User: The binder covers a surface of helices, strands and loops on a peptidase M24 domain-containing protein, including the target's N-terminal strand.

Target sequence: MVVEPRVNATSGEVGGKMSFLAPAFEVGRVRMLGIPVVDEGESLDIIGWEEHWDPYATLRDGLFAGKKGVKVMVDEELRDYIVRGLTSAGFKTVGLGGEVEAVRQIKTQPEIELLRAVNTGTITAIRAMRPCLTVGMTENQIMQILDNTLLSIGFEPFFDIVLIDENAALPHGGFVTGNNEIKEDSMILIDVGAHYLGYSSDVCRSIFIDPPKRSVWHKLAAILPPSTTTSQKHLKNEAEQDLLNQKLKIWNLVLSAQAAARAHFRPNNTAASVDIAARQVITAAGYGPYFTHRVGHGIGIKAHESPYLNKGNHGTRLRPGMVFTNEPGVYLTGRFGVRHEDVYLVKGSGEAENLCGREARDPWEPLPSIR

Starting binder: SRDELRRRIVQEIVVGEILIIHRHVYRLLGGEDPEAARSLRRKIDGSDSDAPLGDVDDPVFVFDVSDLLARIRRAL

Computed backbone of the complex, before any changes:
């Protein structure tokens, strides 16, 4: 995509003409996208090149009348062979170095509305799926239900991880996941990102399924001698109760860390201060080594945008309109892991807005109410 | 029709991202971030100006969007 600066003759606003360079066999496909023309009275220019042509000379001749020395600002993500090709065709290439990203970091009101919609909608999809979660379901079955639910509301999932119990002891799971089954006391980590109109969600919840309803035979088992093998099947032993208590303790610890980080989403705080706030809570509880990643990052059209919220980023100050994930986690090798992730808008004053609605409350109510 | 729904959704996402990248360039050229505008001007003409860019003699911007188009093929 090529953008040429222009002044709109009617409004006086500065804009840019959009053009595309594509192989000739793809020109029809680019037209079929139906990209709306941004300036009134302009058509979308598509410069086609034949496979035996130099594409970059074709761009020079087709868009710039063969003029050499045209200065071209190249995006940081542009592949090196494209930059070399542009240079060989006589363009003067100059690298962009964060100038577009600096503008992208400050969201406009329409961008905030889209980010709220995709993040709230992703949480709503998880909420709609949750009643279907029962003992014996696999991680893969849950992922398939979640993907179908997201598609049904007009979202495209680009990241979907479901980790049950020991599989969540690694933040993104090991190389062999998908087959763990829900048990009565399973901690289920659901980390999902979806796209809506080019904007990204990135949310994580750690949940239990609904508590089992008491049955008549559970009441009868409570009056039997503790030595019966059948009563052991229906009652938690001391080791199972200790694991459940640890899951609840760690779940609440991560929530407290997220709350501490949330308080630092204010103008002029450093990006580092957000991470340090969450990390101090976890470290004070003795779990510091088990929080193995940064607390969050920028989010927008990319799931991961600058700035990054790591304890070393003292050079970046938060500004109103910046949008970040807040995702502390504790991962206990061989046992389980917990992560809570929400998306926050930095406001000019007051508390940051949670674009997911609200934070988790407990493992059985981890999802926001309908507005 | 699930495959048709997915193709439509992916096309909307690709078009949306292209338009948003283009709008970010508009906001940069309009001087919405004075430090980014000064950085850009130093690279273009060696000046420390943050004046809006809108002259036809100003440089053009190039982005690789081929990976976005490939997402539509994978959705087919």
């Amino acid at each position: 995509m090529v953008v040429e600066p222009r002044v709109n003759a009617t409004s006086g606003e500065v804009g840019g003409k959009m053009s595309f360079l594509a192989p000739a066999f793809e020109v029809g496909r680019v037209r079929m996208l139906g990209i709306p023309v941004v300036d009134e009275g302009e058509s979308l220019d598509i410069i086609g090149w034949e496979e035996h042509w130099d594409p970059y000379a074709t761009l020079r001749d087709g868009l710039f009348a063969g003029k050499k020395g045209v200065k071209v600002m190249v995006d940081e993500e542009l592949r090196d062979y494209i930059v070399r090709g542009l240079t060989s065709a006589g363009f003067k290439t100059v690298g962009l170095g964060g100038e577009v990203e600096a503008v992208r970091q400050i969201k406009t009101q329409p961008e905030i509305e889209l980010l709220r919609a995709v993040n709230t909608g992703t949480i709503t999809a998880i909420r709609a799926m949750r009643p279907c979660l029962t003992v014996g379901m696999t991680e893969n079955q849950i992922m398939q239900i979640l993907d179908n639910t997201l598609l049904s509301i007009g979202f495209e999932p680009f990241f979907d991880i479901v980790l049950i119990d020991e599989n969540a002891a690694l933040p993104h799971g090991g190389f062999v996941t998908g087959n763990n089954e829900i048990k009565e006391d399973s901690m289920i980590l659901i980390d999902v990102g979806a796209h809506y109109l080019g904007y990204s969600s990135d949310v994580c919840r750690s949940i239990f399924i609904d508590p089992p309803k008491r049955s008549v035979w559970h009441k009868l088992a409570a009056i039997l001698p503790p030595s019966t093998t059948t009563s052991q099947k229906h009652l938690k032993n001391e080791a199972e109760q200790d694991l459940l208590n640890q899951k609840l303790k760690i779940w609440n610890l991560v929530l407290s860390a997220q709350a501490a980080a949330r308080a630092h989403f204010r103008p002029n705080n450093t990006a580092a201060s957000v991470d340090i706030a969450a990390r101090q809570v976890i470290t004070a509880a003795g779990y510091g080594p088990y929080f193995t990643h940064r607390v969050g990052h920028g989010i927008g059209i990319k799931a991961h945008e600058s700035p990054y919220l790591n304890k070393g980023n003292h050079g970046t100050r938060l500004r109103p309109g910046m949008v970040f994930t807040n995702e502390p986690g504790v991962y206990l090798t061989g046992r389980f892991g917990v992560r809570h992730e929400d998306v926050y808008l930095v406001k000019g004053s007051g508390e940051a807005e949670n674009l997911c609605g609200r934070e988790a409350r407990d493992p059985w109510e981890p999802l926001p109410s309908i507005r | 029709s699930r495959d048709e729904l997915r193709r439509r959704i992916v096309q909307e996402i690709v078009v949306g991202e292209i338009l948003i990248i283009h709008r970010h360039v508009y906001r940069l050229l309009g001087g919405e971030d004075p430090e980014a505008a000064r950085s850009l001007r130093r690279k273009i003409d060696g000046s420390d100006s943050d004046a809006p860019l809108g002259d036809v003699d100003d440089p053009v911007f190039v982005f690789d969007v081929s990976d976005l188009l490939a997402r539509i093929r994978r959705a087919l």

How do they fit together?

Advisor: The 76-residue minibinder lays its long first helix across that surface, while two more helices add contacts and its single strand pairs with target strands. All structures and binding changes here come from computational prediction, not laboratory measurement. Each mutant is built on and compared with the template, the best design so far.

User: What does P59→D + V60→I do to the binder?

Advisor: Predicted binding is much weaker. Loop residue P59 rests against target K71 and M73, whereas aspartate only grazes the surface. In the strand, isoleucine keeps V60's backbone hydrogen bond to target M73 but loses the one to K71, suggesting poorer strand pairing.

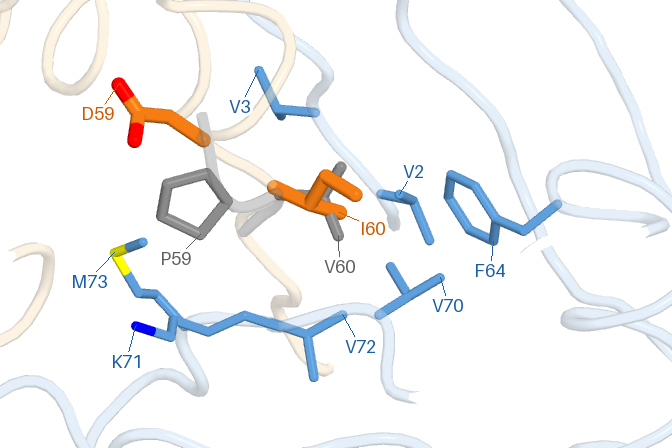
P59→D + V60→I near target F64, K71 and M73, with old side chains gray, new ones orange and target residues blue. Only one of the repeated predictions is pictured each time, with dashes for its possible hydrogen bonds; only those that persist from model to model count as bonds in the text.

User: And L29→E + P59→V?

Advisor: This mutant underperforms badly in silico. In the template, first-helix L29 contacts target P5 and V14, a nonpolar patch that probably suits a charge poorly. The mutant cannot be placed reliably, so its contacts are unknown.

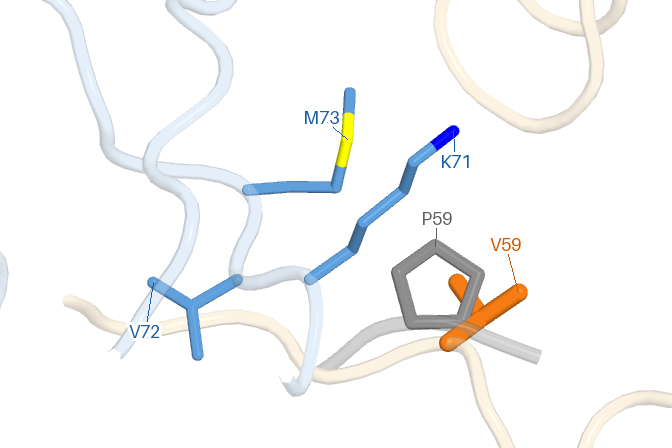
P59→V beside target K71, V72 and M73.

User: What about F63→L + D64→P?

Advisor: Predicted affinity is lower. At the strand's end, leucine keeps the backbone bond to target M1 but loses phenylalanine's packing against it. Proline trades D64's salt bridge to target R79 for contact with D75, E77 and L78. Either loss could matter.

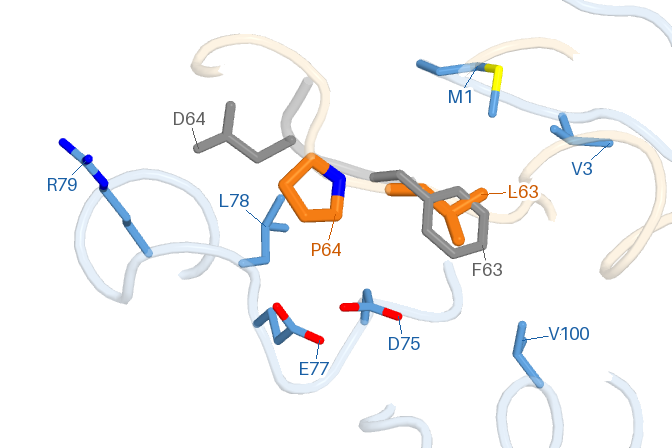
F63→L + D64→P near target M1, D75 and R79.

User: How does L29→I + A36→R + K43→W fare?

Advisor: It is computed to be highly unfavorable, and no dependable bound structure emerges. In the template's second helix, A36 touches target E99, while K43 forms a salt bridge with E99 and hydrogen-bonds to target G95's backbone. Tryptophan cannot supply that charge, though the other changes may contribute.

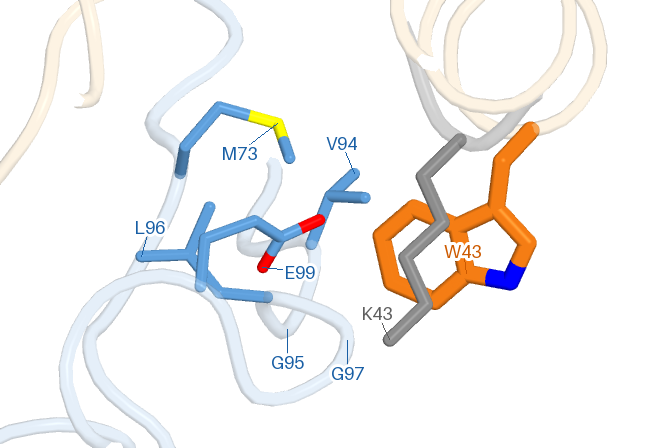
K43→W near target M73, G95 and E99.

User: R6→Y + D64→A?

Advisor: The pair is predicted to weaken binding. Salt bridges to target E156 and R79 both disappear. Tyrosine finds no stable partner, and alanine leans on target L78. Binder R2 and I9 also lose contacts, suggesting that the first helix's start loosens.

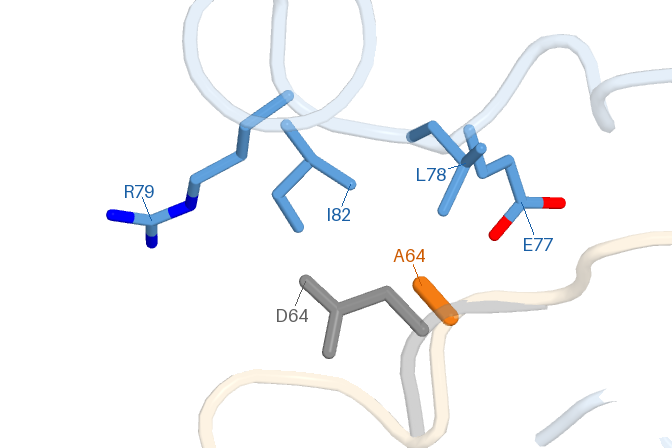
D64→A beside target L78 and R79.

User: What happens with R27→E + P52→S?

Advisor: Predicted affinity is far lower. First-helix R27 hydrogen-bonds to the backbone of target V103 and I106 and pairs with E111. Glutamate retains only packing against V103 and may be repelled by E111. Loop position 52 just brushes target V14 either way, making charge reversal the likelier cause.

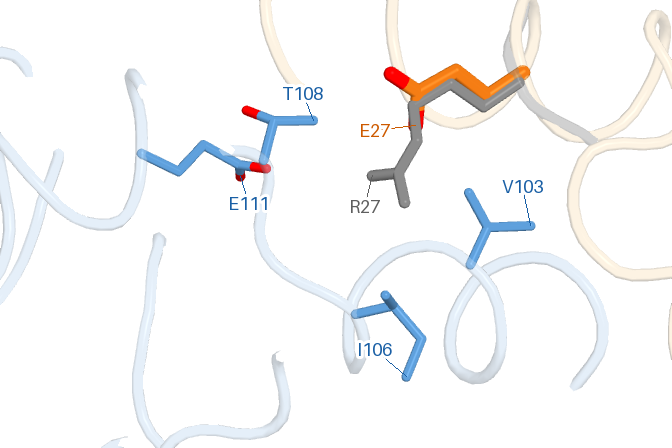
R27→E among target V103, I106, T108 and E111.

User: And G16→F + I20→A?

Advisor: Predicted binding is stronger, and this becomes the template. In the first helix, phenylalanine settles against target L197, which glycine scarcely reaches. Alanine keeps isoleucine's contact with target Y199 but loses I301. Their contributions cannot be separated here.

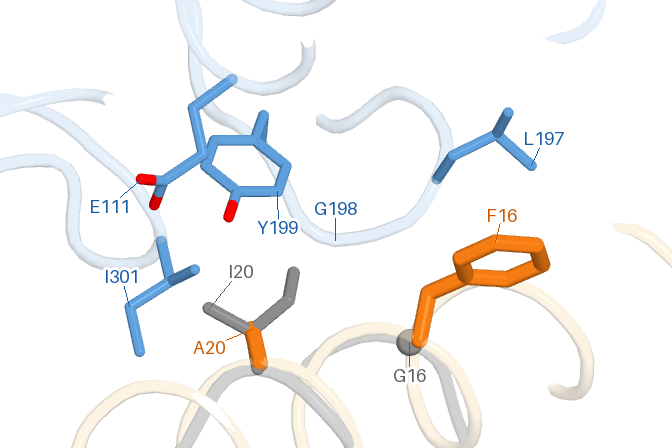
G16→F + I20→A near target L197, Y199 and I301.

User: How about E17→Q + I72→F?

Advisor: This mutant outperforms the template in silico and replaces it. First-helix E17 simply rests on target I301, whereas glutamine, whose amide can donate hydrogen bonds, bonds to the backbone of target G198 and I301. In the third helix, I72 skims target L33, while the larger phenylalanine lies against R29, M32 and L33.

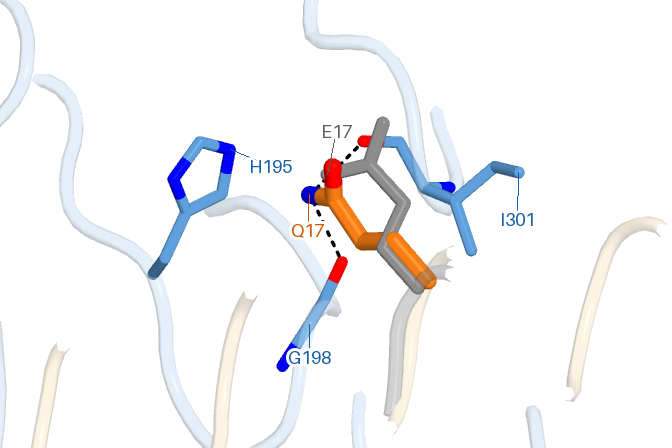
E17→Q beside target H195, G198 and I301.

User: What does Q17→E + Y26→V do?

Advisor: Predicted affinity is essentially unchanged, so the template stays. Glutamate gives up those backbone bonds. Further along the helix, valine keeps tyrosine's contact with target G15 but loses its hydrogen bond to target G16. A new backbone bond between binder G54 and target V7 may compensate.

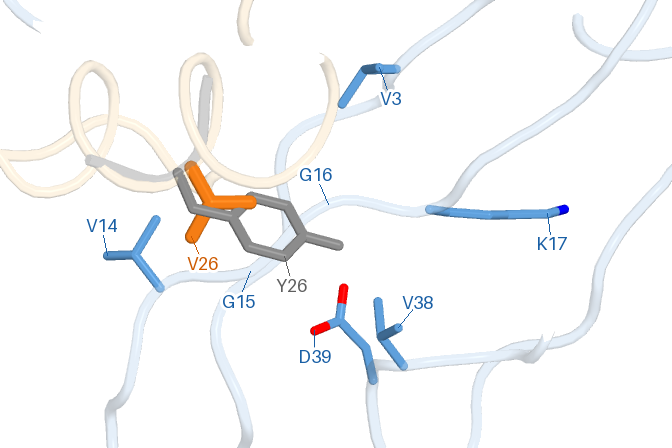
Y26→V near target V14, G15 and G16.

User: I13→S + Q17→E?

Advisor: The pair is computed to be roughly neutral and is not kept. First-helix I13 packs against target E156, H195 and G198, while serine instead hydrogen-bonds to target L197's backbone. Glutamate again loses glutamine's bonds, suggesting that they are dispensable.

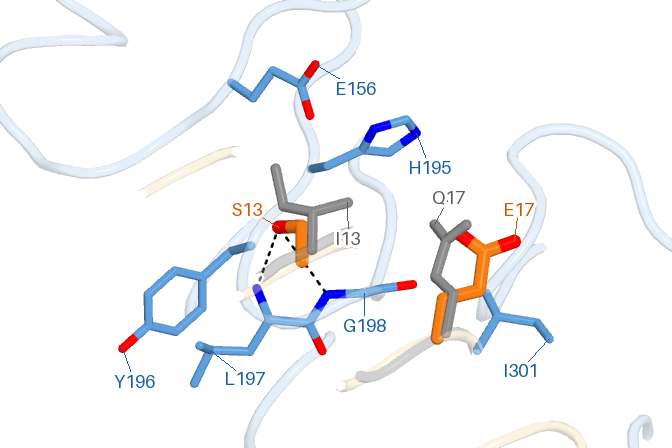
I13→S + Q17→E near target E156, H195, L197 and I301.

User: And Q17→R + D58→N?

Advisor: Predicted binding is about the same, leaving the template in place. Arginine keeps the backbone bond to target I301 but not G198. Loop residue 58 shifts from grazing target K71 to resting on P5.

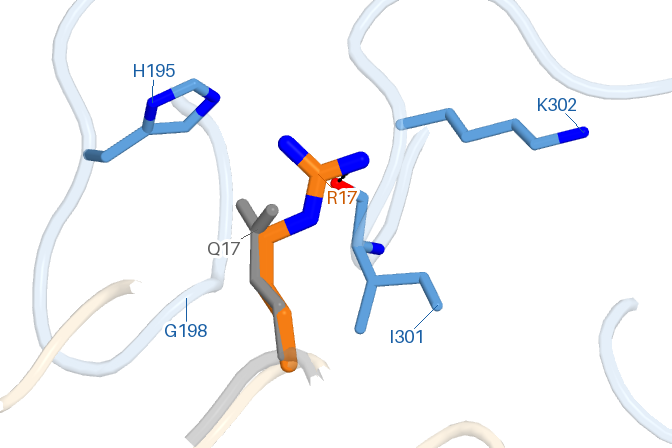
Q17→R beside target G198, I301 and K302.

User: What comes of L29→F + G54→Y + F63→L?

Advisor: It roughly matches the template in silico and is not carried forward. F29 keeps leucine's contacts and adds target R6. In the loop, Y54 lies against target V7 and V14, where glycine hardly reaches V7. L63 loses packing against target M1, V3 and V100, so gains and losses may cancel.

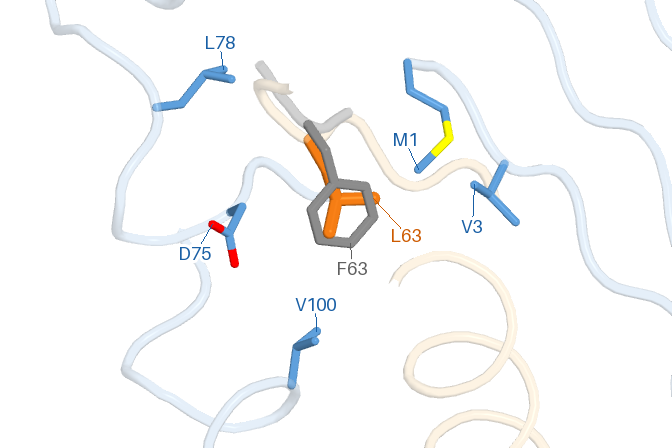
F63→L among target M1, V3, D75 and V100.

User: How does F16→G + I21→L + Y26→V fare?

Advisor: These first-helix changes are predicted to strengthen binding, and all are kept. Glycine gives up most contact with target L197, leucine touches target M1 as isoleucine does, and valine again loses the bond to target G16. Binder V25, P59 and V60 gain packing, but the contacts do not clearly explain the result.

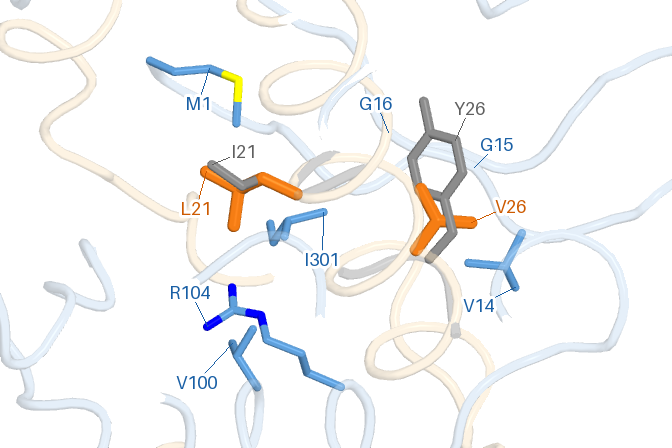
I21→L + Y26→V near target M1, G15 and G16.

User: Which design ranks highest overall?

Advisor: That mutant does, with far higher predicted affinity than the start, from which it differs by E17→Q + I20→A + I21→L + Y26→V + I72→F.

Its sequence: SRDELRRRIVQEIVVGQILALHRHVVRLLGGEDPEAARSLRRKIDGSDSDAPLGDVDDPVFVFDVSDLLARFRRAL

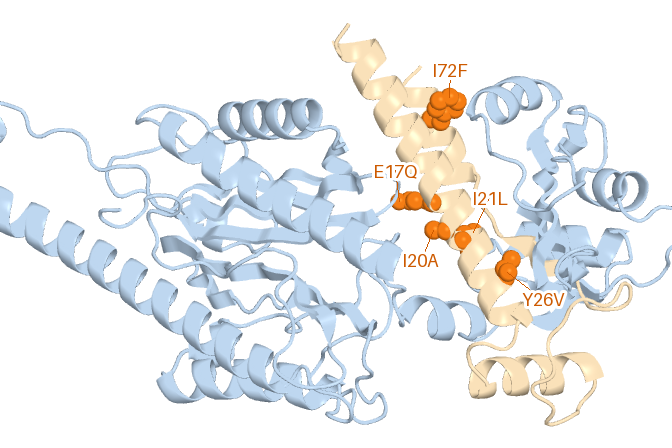
The final complex, with the target pale blue, the binder pale orange and side chains differing from the start as orange spheres.

User: What does this target want from a binder?

Advisor: The predictions favor positive side chains at binder positions 6, 27 and 43, facing target E156, E111 and E99. They also favor a hydrophobic residue at 29, and P59 and V60 leading into the paired strand.

The best combination has glutamine at 17, small alanine at 20, aliphatic residues at 21 and 26, and an aromatic ring at 72, though no change is assessed alone. Position 17 appears tolerant, and 16 needs no bulk.

The predictions argue against combinations that put acidic residues at 27, 29 or 59, place tryptophan at 43, or replace D64.